A single glutamate, pressed between hydrophobic side chains of an antibody's heavy chain and an arginine of its light chain, marks the site considered here on the TPR domain-containing protein from Brachyspira. The structures are computed, and every gain or loss in binding is a prediction, not a measurement.

Target sequence: MTEELRTRIEKLIEEKHFEEAIKLCDEAIEKYDKDEDAYFLKANCYFELEDYNAAIENLNKVIELNPNSEKAYFNRAISKAKSEMYEEAIKDYDKAIELNSNDEVYYINRGVSKSNLERYVSNTSNRPSHNSE

Starting antibody Fv: VH: EVQLVESGGGLVQPGGSLRLSCAASGFKYDFDVFHWVRQAPGKGLEWVASIIPGVGITSYADSVKGRFTISADTSKNTAYLQMNSLRAEDTAVYYCARQNVQYMFGSTREFAYWGQGTLVTVSS VL: DIQMTQSPSSLSASVGDRVTITCRASQSIDNYLAWYQQKPGKAPKLLIYSASKLQSGVPSRFSGSRSGTDFTLTISSLQPEDFATYYCQQGANFLRTFGQGTKVEIK

Predicted structure:
Amino acid sequence: MTEELRTRIEKLIEEKHFEEAIKLCDEAIEKYDKDEDAYFLKANCYFELEDYNAAIENLNKVIELNPNSEKAYFNRAISKAKSEMYEEAIKDYDKAIELNSNDEVYYINRGVSKSNLERYVSNTSNRPSHNSE
Amino acid sequence: EVQLVESGGGLVQPGGSLRLSCAASGFKYDFDVFHWVRQAPGKGLEWVASIIPGVGITSYADSVKGRFTISADTSKNTAYLQMNSLRAEDTAVYYCARQNVQYMFGSTREFAYWGQGTLVTVSS
Amino acid sequence: DIQMTQSPSSLSASVGDRVTITCRASQSIDNYLAWYQQKPGKAPKLLIYSASKLQSGVPSRFSGSRSGTDFTLTISSLQPEDFATYYCQQGANFLRTFGQGTKVEIK
Repeated sequence: MTEELRTRIEKLIEEKHFEEAIKLCDEAIEKYDKDEDAYFLKANCYFELEDYNAAIENLNKVIELNPNSEKAYFNRAISKAKSEMYEEAIKDYDKAIELNSNDEVYYINRGVSKSNLERYVSNTSNRPSHNSE
Repeated sequence: EVQLVESGGGLVQPGGSLRLSCAASGFKYDFDVFHWVRQAPGKGLEWVASIIPGVGITSYADSVKGRFTISADTSKNTAYLQMNSLRAEDTAVYYCARQNVQYMFGSTREFAYWGQGTLVTVSS
Repeated sequence: DIQMTQSPSSLSASVGDRVTITCRASQSIDNYLAWYQQKPGKAPKLLIYSASKLQSGVPSRFSGSRSGTDFTLTISSLQPEDFATYYCQQGANFLRTFGQGTKVEIK
């Protein structure tokens, strides 16, 4: 997309006009269906609208276009964690860490999902004992 | 309630050593990153060091590298800053800080929680 | 290293004035920009994160915006309790570079 369009979309996101921003992202994709930035910005909008499935779908597209985007794996992990998909989120955090091992934010958020997974497992009650050694 | 409490500040001579502590309480997760940020009198804020307690990854500002060591005791939810070979320019209020661990698109690299600070004075 | 150039260093304003403070990053930092308020003898307080998102409990007269590598903190109607020093901070990498600060004084 053009720099002018990117700036316009980012301003709409700042102003919390997410549906209007999505419309502009869709127009960019219609002109060029491999526009990685348009899919990423669209995922941001859906995340802010709390439509985490739509955010994941658009981040899937970002990753298809750029399999080495650690930011896309990180944000897909965040979106999965918001949907309580903790095991899948941990895998995406692991990939983000593999691609950039120096960003503490990836470790923090993976830790939150690991903790939430442990609580989820405990709260299903009457589980057989794990290897406690 | 979430709290960060620094301690261990004081007056020390150049070349001396001091150990600061940051005790955290009320946080939901004990694996949060600890950060030290300092402020010299009448000056701005300077990040000093960080630790990820669960994995033990540490990072340091160039100004303190080789002289300061950050560590953590996860059982006590406490971080430490061992300061060696202290210089006059290390005189500052030292703040402990932590990020917000809420899931957010993009990042949580901002310091949402701060202690009240502990004063370190390095003077002859 | 990412340099944060904050301006002005200080300003004087009256209660009710609109106040703007700017930070420029030496390179792209996306939206990884925070704003802090610090009162004398107190720890900094987070106001704005991710360039434009208001921290919980912060009055709505505070807002943040981004244009490329230029970031702005705006106080729409200055209140007596807003007398403080304000700092920007980039969070694009682990170095966490701060601007030099802007002291806001009541005229």

Numbering runs sequentially along each chain. Binder residues carry HC or LC for the heavy or light chain, and unprefixed residues are the target's. Each round modifies the template, the best design so far.

In round 1, HC F105→Y is predicted to impair binding. The CDR-H3 phenylalanine sits in a pocket lined by F40, A43, N44, F47, L59 and N75, whereas the tyrosine variant cannot be placed reliably. This largely nonpolar pocket may accommodate a hydroxyl poorly.

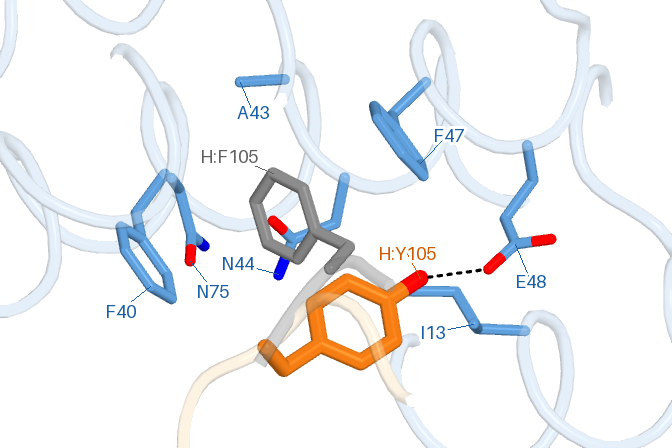
HC F105→Y near F40, F47 and N75, with the old side chain gray, the new one orange and target residues blue. Here and below, any dashes link polar atoms that lie close in one sampled model; only those that persist from model to model count as bonds in the text.

Round 2, HC F105→Y + HC G106→R, is also expected to impair binding. The glycine's backbone hydrogen-bonds to N75 in the template. With no dependable model of the new complex, the arginine's effect cannot be separated from the tyrosine's.

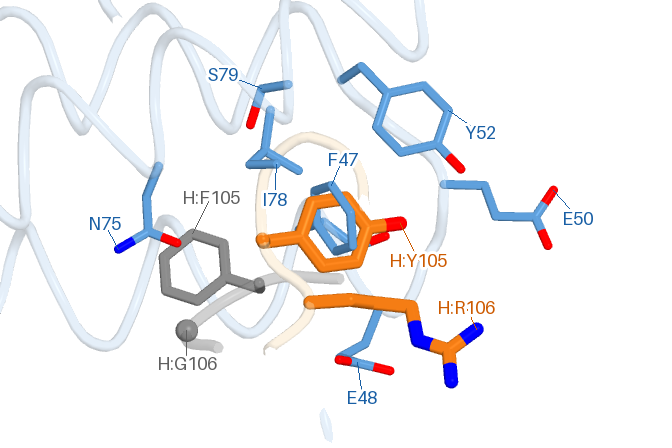
HC F105→Y + HC G106→R laid onto the template's pose, near F47, E48 and N75.

HC Q99→N, in round 3, leaves predicted binding about the same. The CDR-H3 glutamine only grazes E104, V105 and I108, while asparagine rests against I108. Losses elsewhere may offset this: HC V101 leaves I108, HC F105 leaves F40, and HC G106 loses its bond to N75.

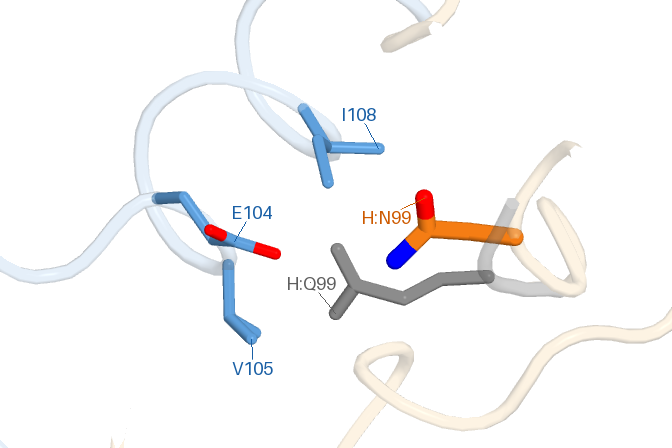
HC Q99→N beside E104, V105 and I108.

Round 4 combines HC F105→M + LC R96→H and is predicted to impair binding severely. It removes both the aromatic ring in the pocket and the CDR-L3 arginine that forms a salt bridge with E104. Flexible methionine and mostly neutral histidine are plausibly poor substitutes, but the variant's placement is uncertain.

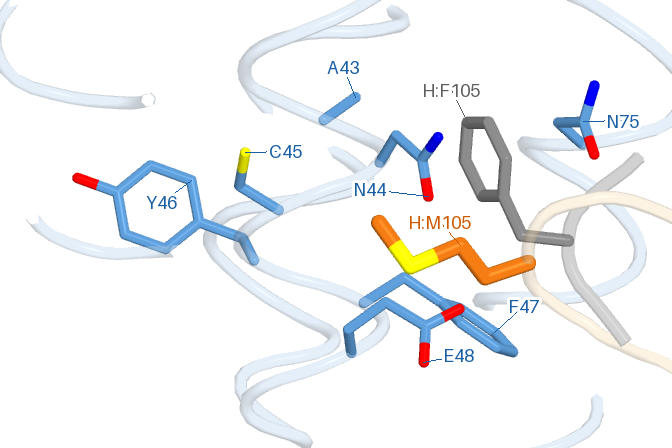
HC F105→M laid onto the template's pose, near A43, N44 and F47.

Modelled binding is likewise impaired by HC F105→Y + HC S107→R in round 5, though less severely. The serine lies at the fringe of F74 and V105. No trustworthy arrangement emerges to show what arginine does there.

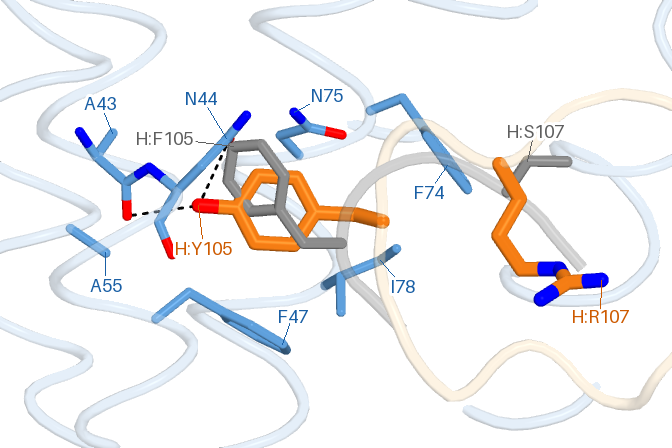
HC F105→Y + HC S107→R near F47, F74 and N75.

In round 6, HC M104→V makes no appreciable difference to predicted binding. This CDR-H3 methionine brushes F47, N75 and I78, and valine is similarly loose against F74 and I78. HC Y103 loses contact with V112 and HC F105 with F40, at no evident cost. The starting design remains the template.

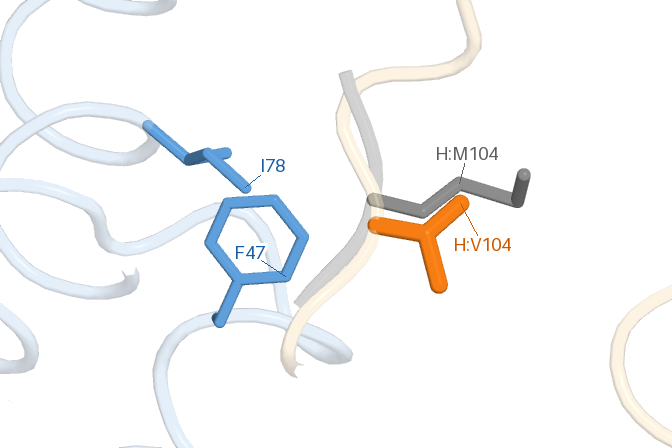
HC M104→V beside F47 and I78.

Round 7 brings HC V33→S, which is predicted to improve binding and is carried forward. The CDR-H1 valine lies against E104 and I108, and serine keeps only E104. A small polar group may be a better neighbour for the carboxylate. Elsewhere, HC K28 is no longer close to the like-charged R119, which could also help, although HC Y103 loses its hydrogen bond to N116.

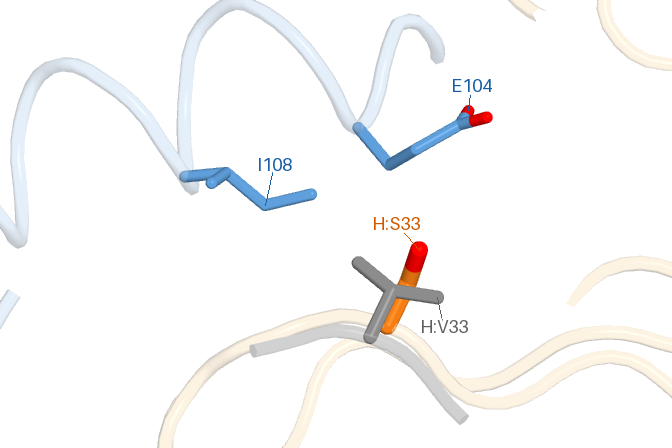
HC V33→S beside E104 and I108.

With LC Y32→M + LC R96→K in round 8, computed binding is essentially unchanged, and neither change is kept. Methionine in CDR-L1 skims K71 as tyrosine does, and lysine preserves the salt bridge to E104, suggesting that positive charge is what matters there. HC H35 and HC Q99 gain hydrogen bonds to E104 as HC S33 loses its contact, and HC S107 meets V105.

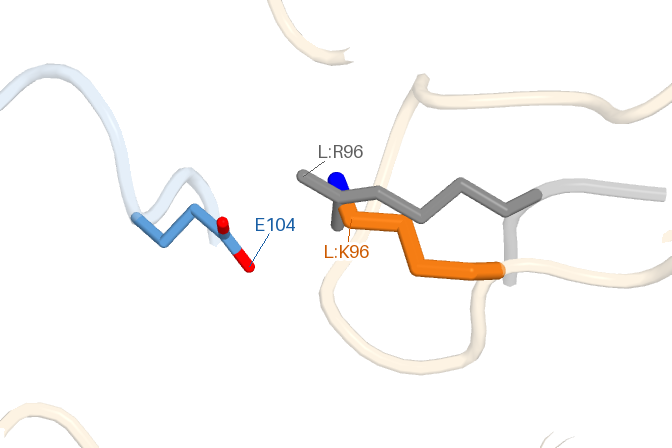
LC R96→K beside E104.

Round 9, HC F31→D + HC F105→Y, is predicted to impair binding. The CDR-H1 phenylalanine covers I108, G111 and V112, while aspartate retains V112 and hydrogen-bonds to N116. The antibody docks differently, with the tyrosine outside the pocket, against K71 and F74, and a backbone hydrogen bond to N75. The polar contacts apparently do not repay the lost hydrophobic burial.

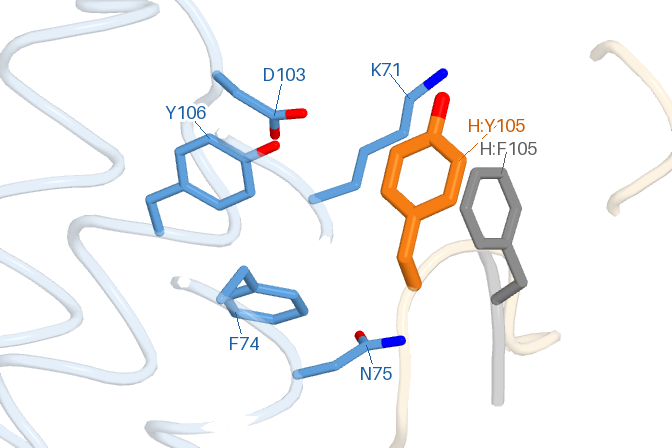
HC F105→Y near K71, F74 and N75, with the old binder laid onto the new pose.

In round 10, HC G54→Y impairs modelled binding. Neither residue at this CDR-H2 position makes a lasting contact with the target, so the contacts do not explain the result.

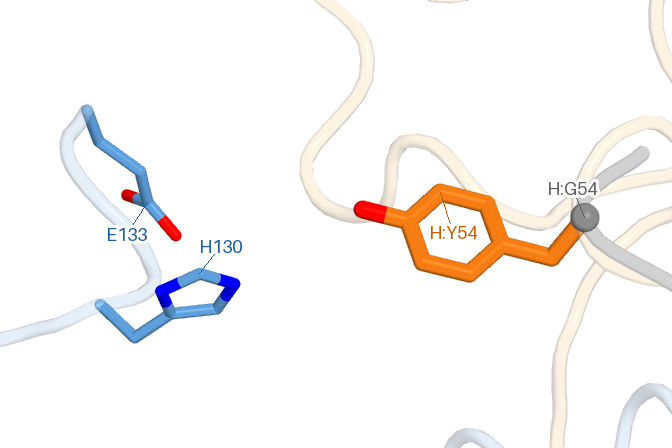
HC G54→Y with H130 and E133.

For HC F105→V + HC T108→L, in round 11, the prediction is greatly impaired binding. Valine scarcely reaches N75 and I78. Leucine settles against V105, which threonine only grazes, and HC S33 loses contact with E104. The vacated pocket is the likeliest cause, though the pairing prevents a firm assignment.

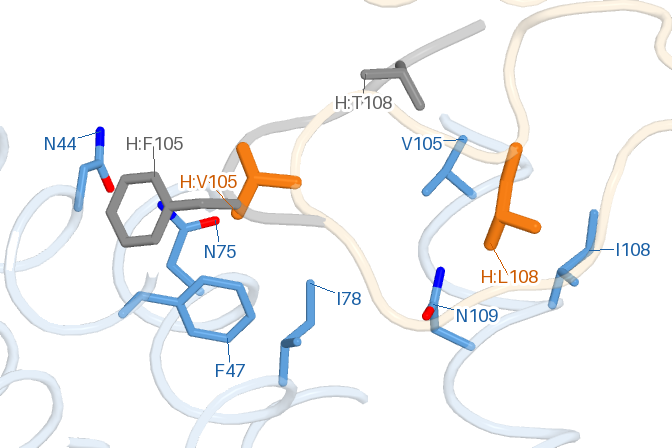
HC F105→V + HC T108→L near F47, N75, I78 and V105.

Round 12 repeats HC F105→Y alone, now on the template carrying HC S33, and is predicted to impair binding sharply. Tyrosine keeps N44, F47 and N75 but not F40, A43 or L59, consistent with a hydroxyl that stops the ring from seating fully. LC F94 gains contact with N102 and E104, but HC F31 parts from I108, HC S33 from E104 and HC Y103 from A81.

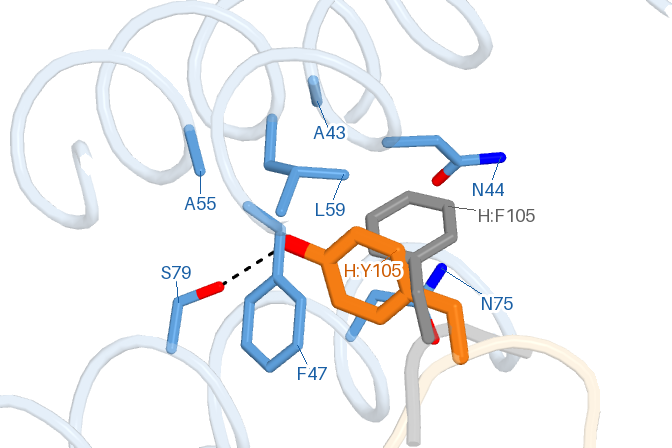
HC F105→Y among A43, N44, F47, L59 and N75.

HC Y103→T, in round 13, is expected to improve binding and enters the template. The CDR-H3 tyrosine spans I78, A81, K82, N109 and V112, whereas threonine touches just I78 and K82. The smaller footprint does not itself explain the gain, but a compact, branched side chain may fit between these helices with less strain.

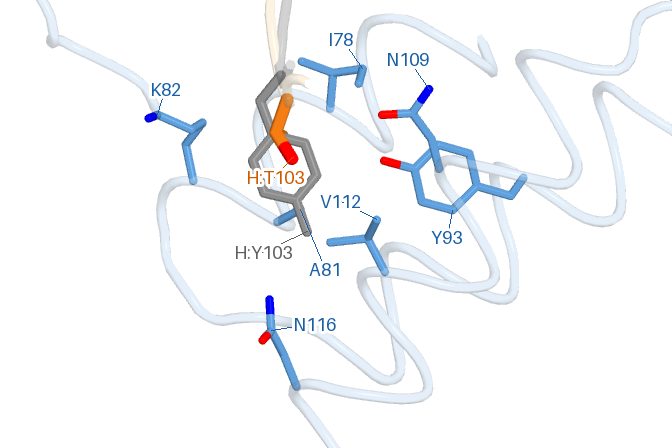
HC Y103→T among I78, A81, K82, N109 and V112.

Predicted binding is impaired in round 14 by HC G106→F. The backbone hydrogen bond to N75 survives and the ring adds contact with F40, so the contacts offer no explanation. The loop may need glycine's small size or conformational freedom.

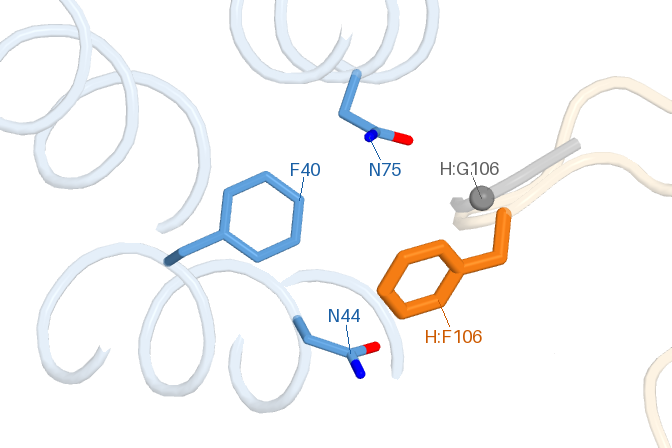
HC G106→F near F40, N44 and N75.

In round 15, HC M104→D is also predicted to impair binding. Methionine lightly touches F47 and I78, while aspartate lies directly against F47, and HC F105 shifts from F40 and A43 toward I78. A charge at the pocket's rim may disturb the ring enough to outweigh new hydrogen bonds from HC S33 to E104 and from the HC T103 backbone to K82.

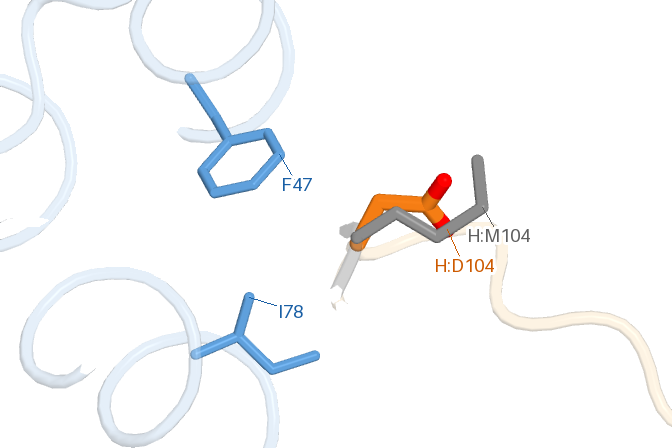
HC M104→D beside F47 and I78.

Round 16 pairs HC Q99→R + HC T103→V and is predicted to improve binding greatly, so both are kept. Where glutamine makes only glancing contacts, arginine lies along E104 and forms a salt bridge with it. Valine retains threonine's contacts with I78 and K82, offering a methyl in place of a hydroxyl to their aliphatic surfaces. HC S33 now hydrogen-bonds to E104, and the HC Q102 backbone to N109. Both changes make chemical sense, but neither is tested alone.

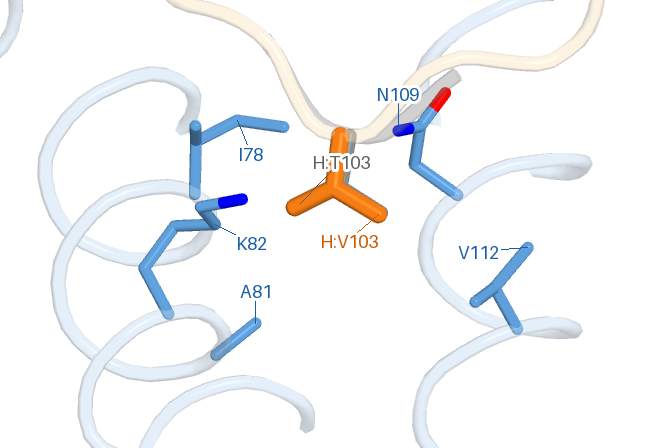
HC T103→V near I78, A81 and K82.

In round 17, HC Q102→S + HC S107→L strongly impairs computed binding. Serine loses the glutamine's backbone bond to N109, and leucine contacts V105 where the original serine meets F74. HC V101, HC V103 and HC F105 also lose I108, I78 and F40, respectively, suggesting that much of CDR-H3 is displaced.

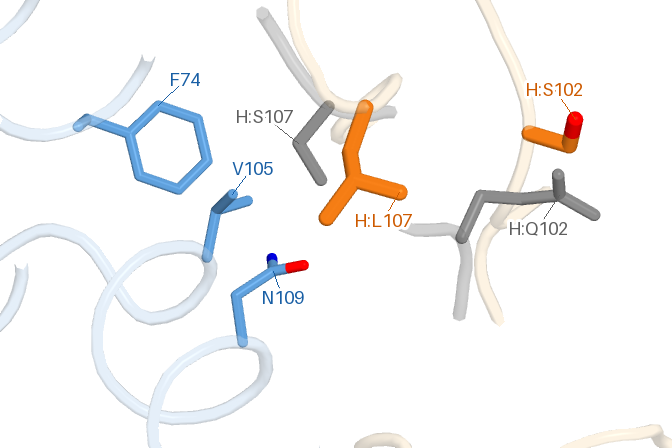
HC Q102→S + HC S107→L near F74, V105 and N109.

The best design is that of round 16, carrying HC V33→S + HC Q99→R + HC Y103→V. Its interface is modelled with confidence, and it is predicted to bind far better than the starting antibody.

Its sequence: VH: EVQLVESGGGLVQPGGSLRLSCAASGFKYDFDSFHWVRQAPGKGLEWVASIIPGVGITSYADSVKGRFTISADTSKNTAYLQMNSLRAEDTAVYYCARRNVQVMFGSTREFAYWGQGTLVTVSS VL: DIQMTQSPSSLSASVGDRVTITCRASQSIDNYLAWYQQKPGKAPKLLIYSASKLQSGVPSRFSGSRSGTDFTLTISSLQPEDFATYYCQQGANFLRTFGQGTKVEIK

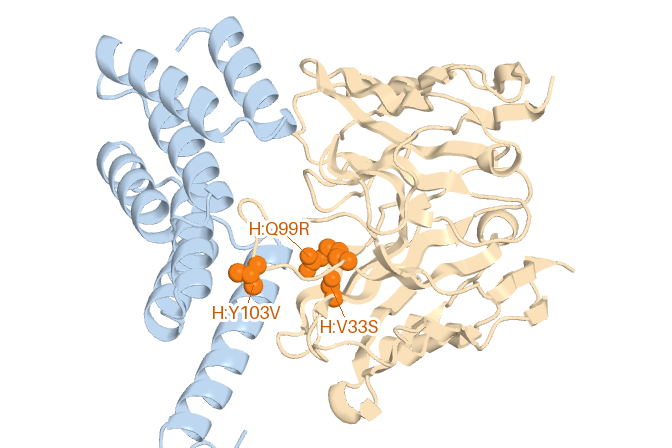
The whole final complex, with the target pale blue, the binder pale orange and side chains that differ from the start as orange spheres.

Against this target, the predictions favor phenylalanine at HC 105, filling the pocket around F40, F47 and L59, with glycine at HC 106 bonded to N75. They also favor positive and polar partners around E104: salt bridges from HC R99 and from arginine or lysine at LC 96, with hydrogen bonds from HC S33 and HC H35. A compact, branched residue at HC 103 suits I78 and K82. In the model, HC Y29, HC F31, HC I52, HC I57 and HC V101 provide hydrophobic cover for the helix from Y107 to V112, while HC R109 pairs with D103 and LC D30 with K71. The predictions disfavor replacing HC F105, even with tyrosine, as well as aromatic rings in place of HC G54 or HC G106, aspartate at HC 104, and serine at HC 102 together with leucine at HC 107.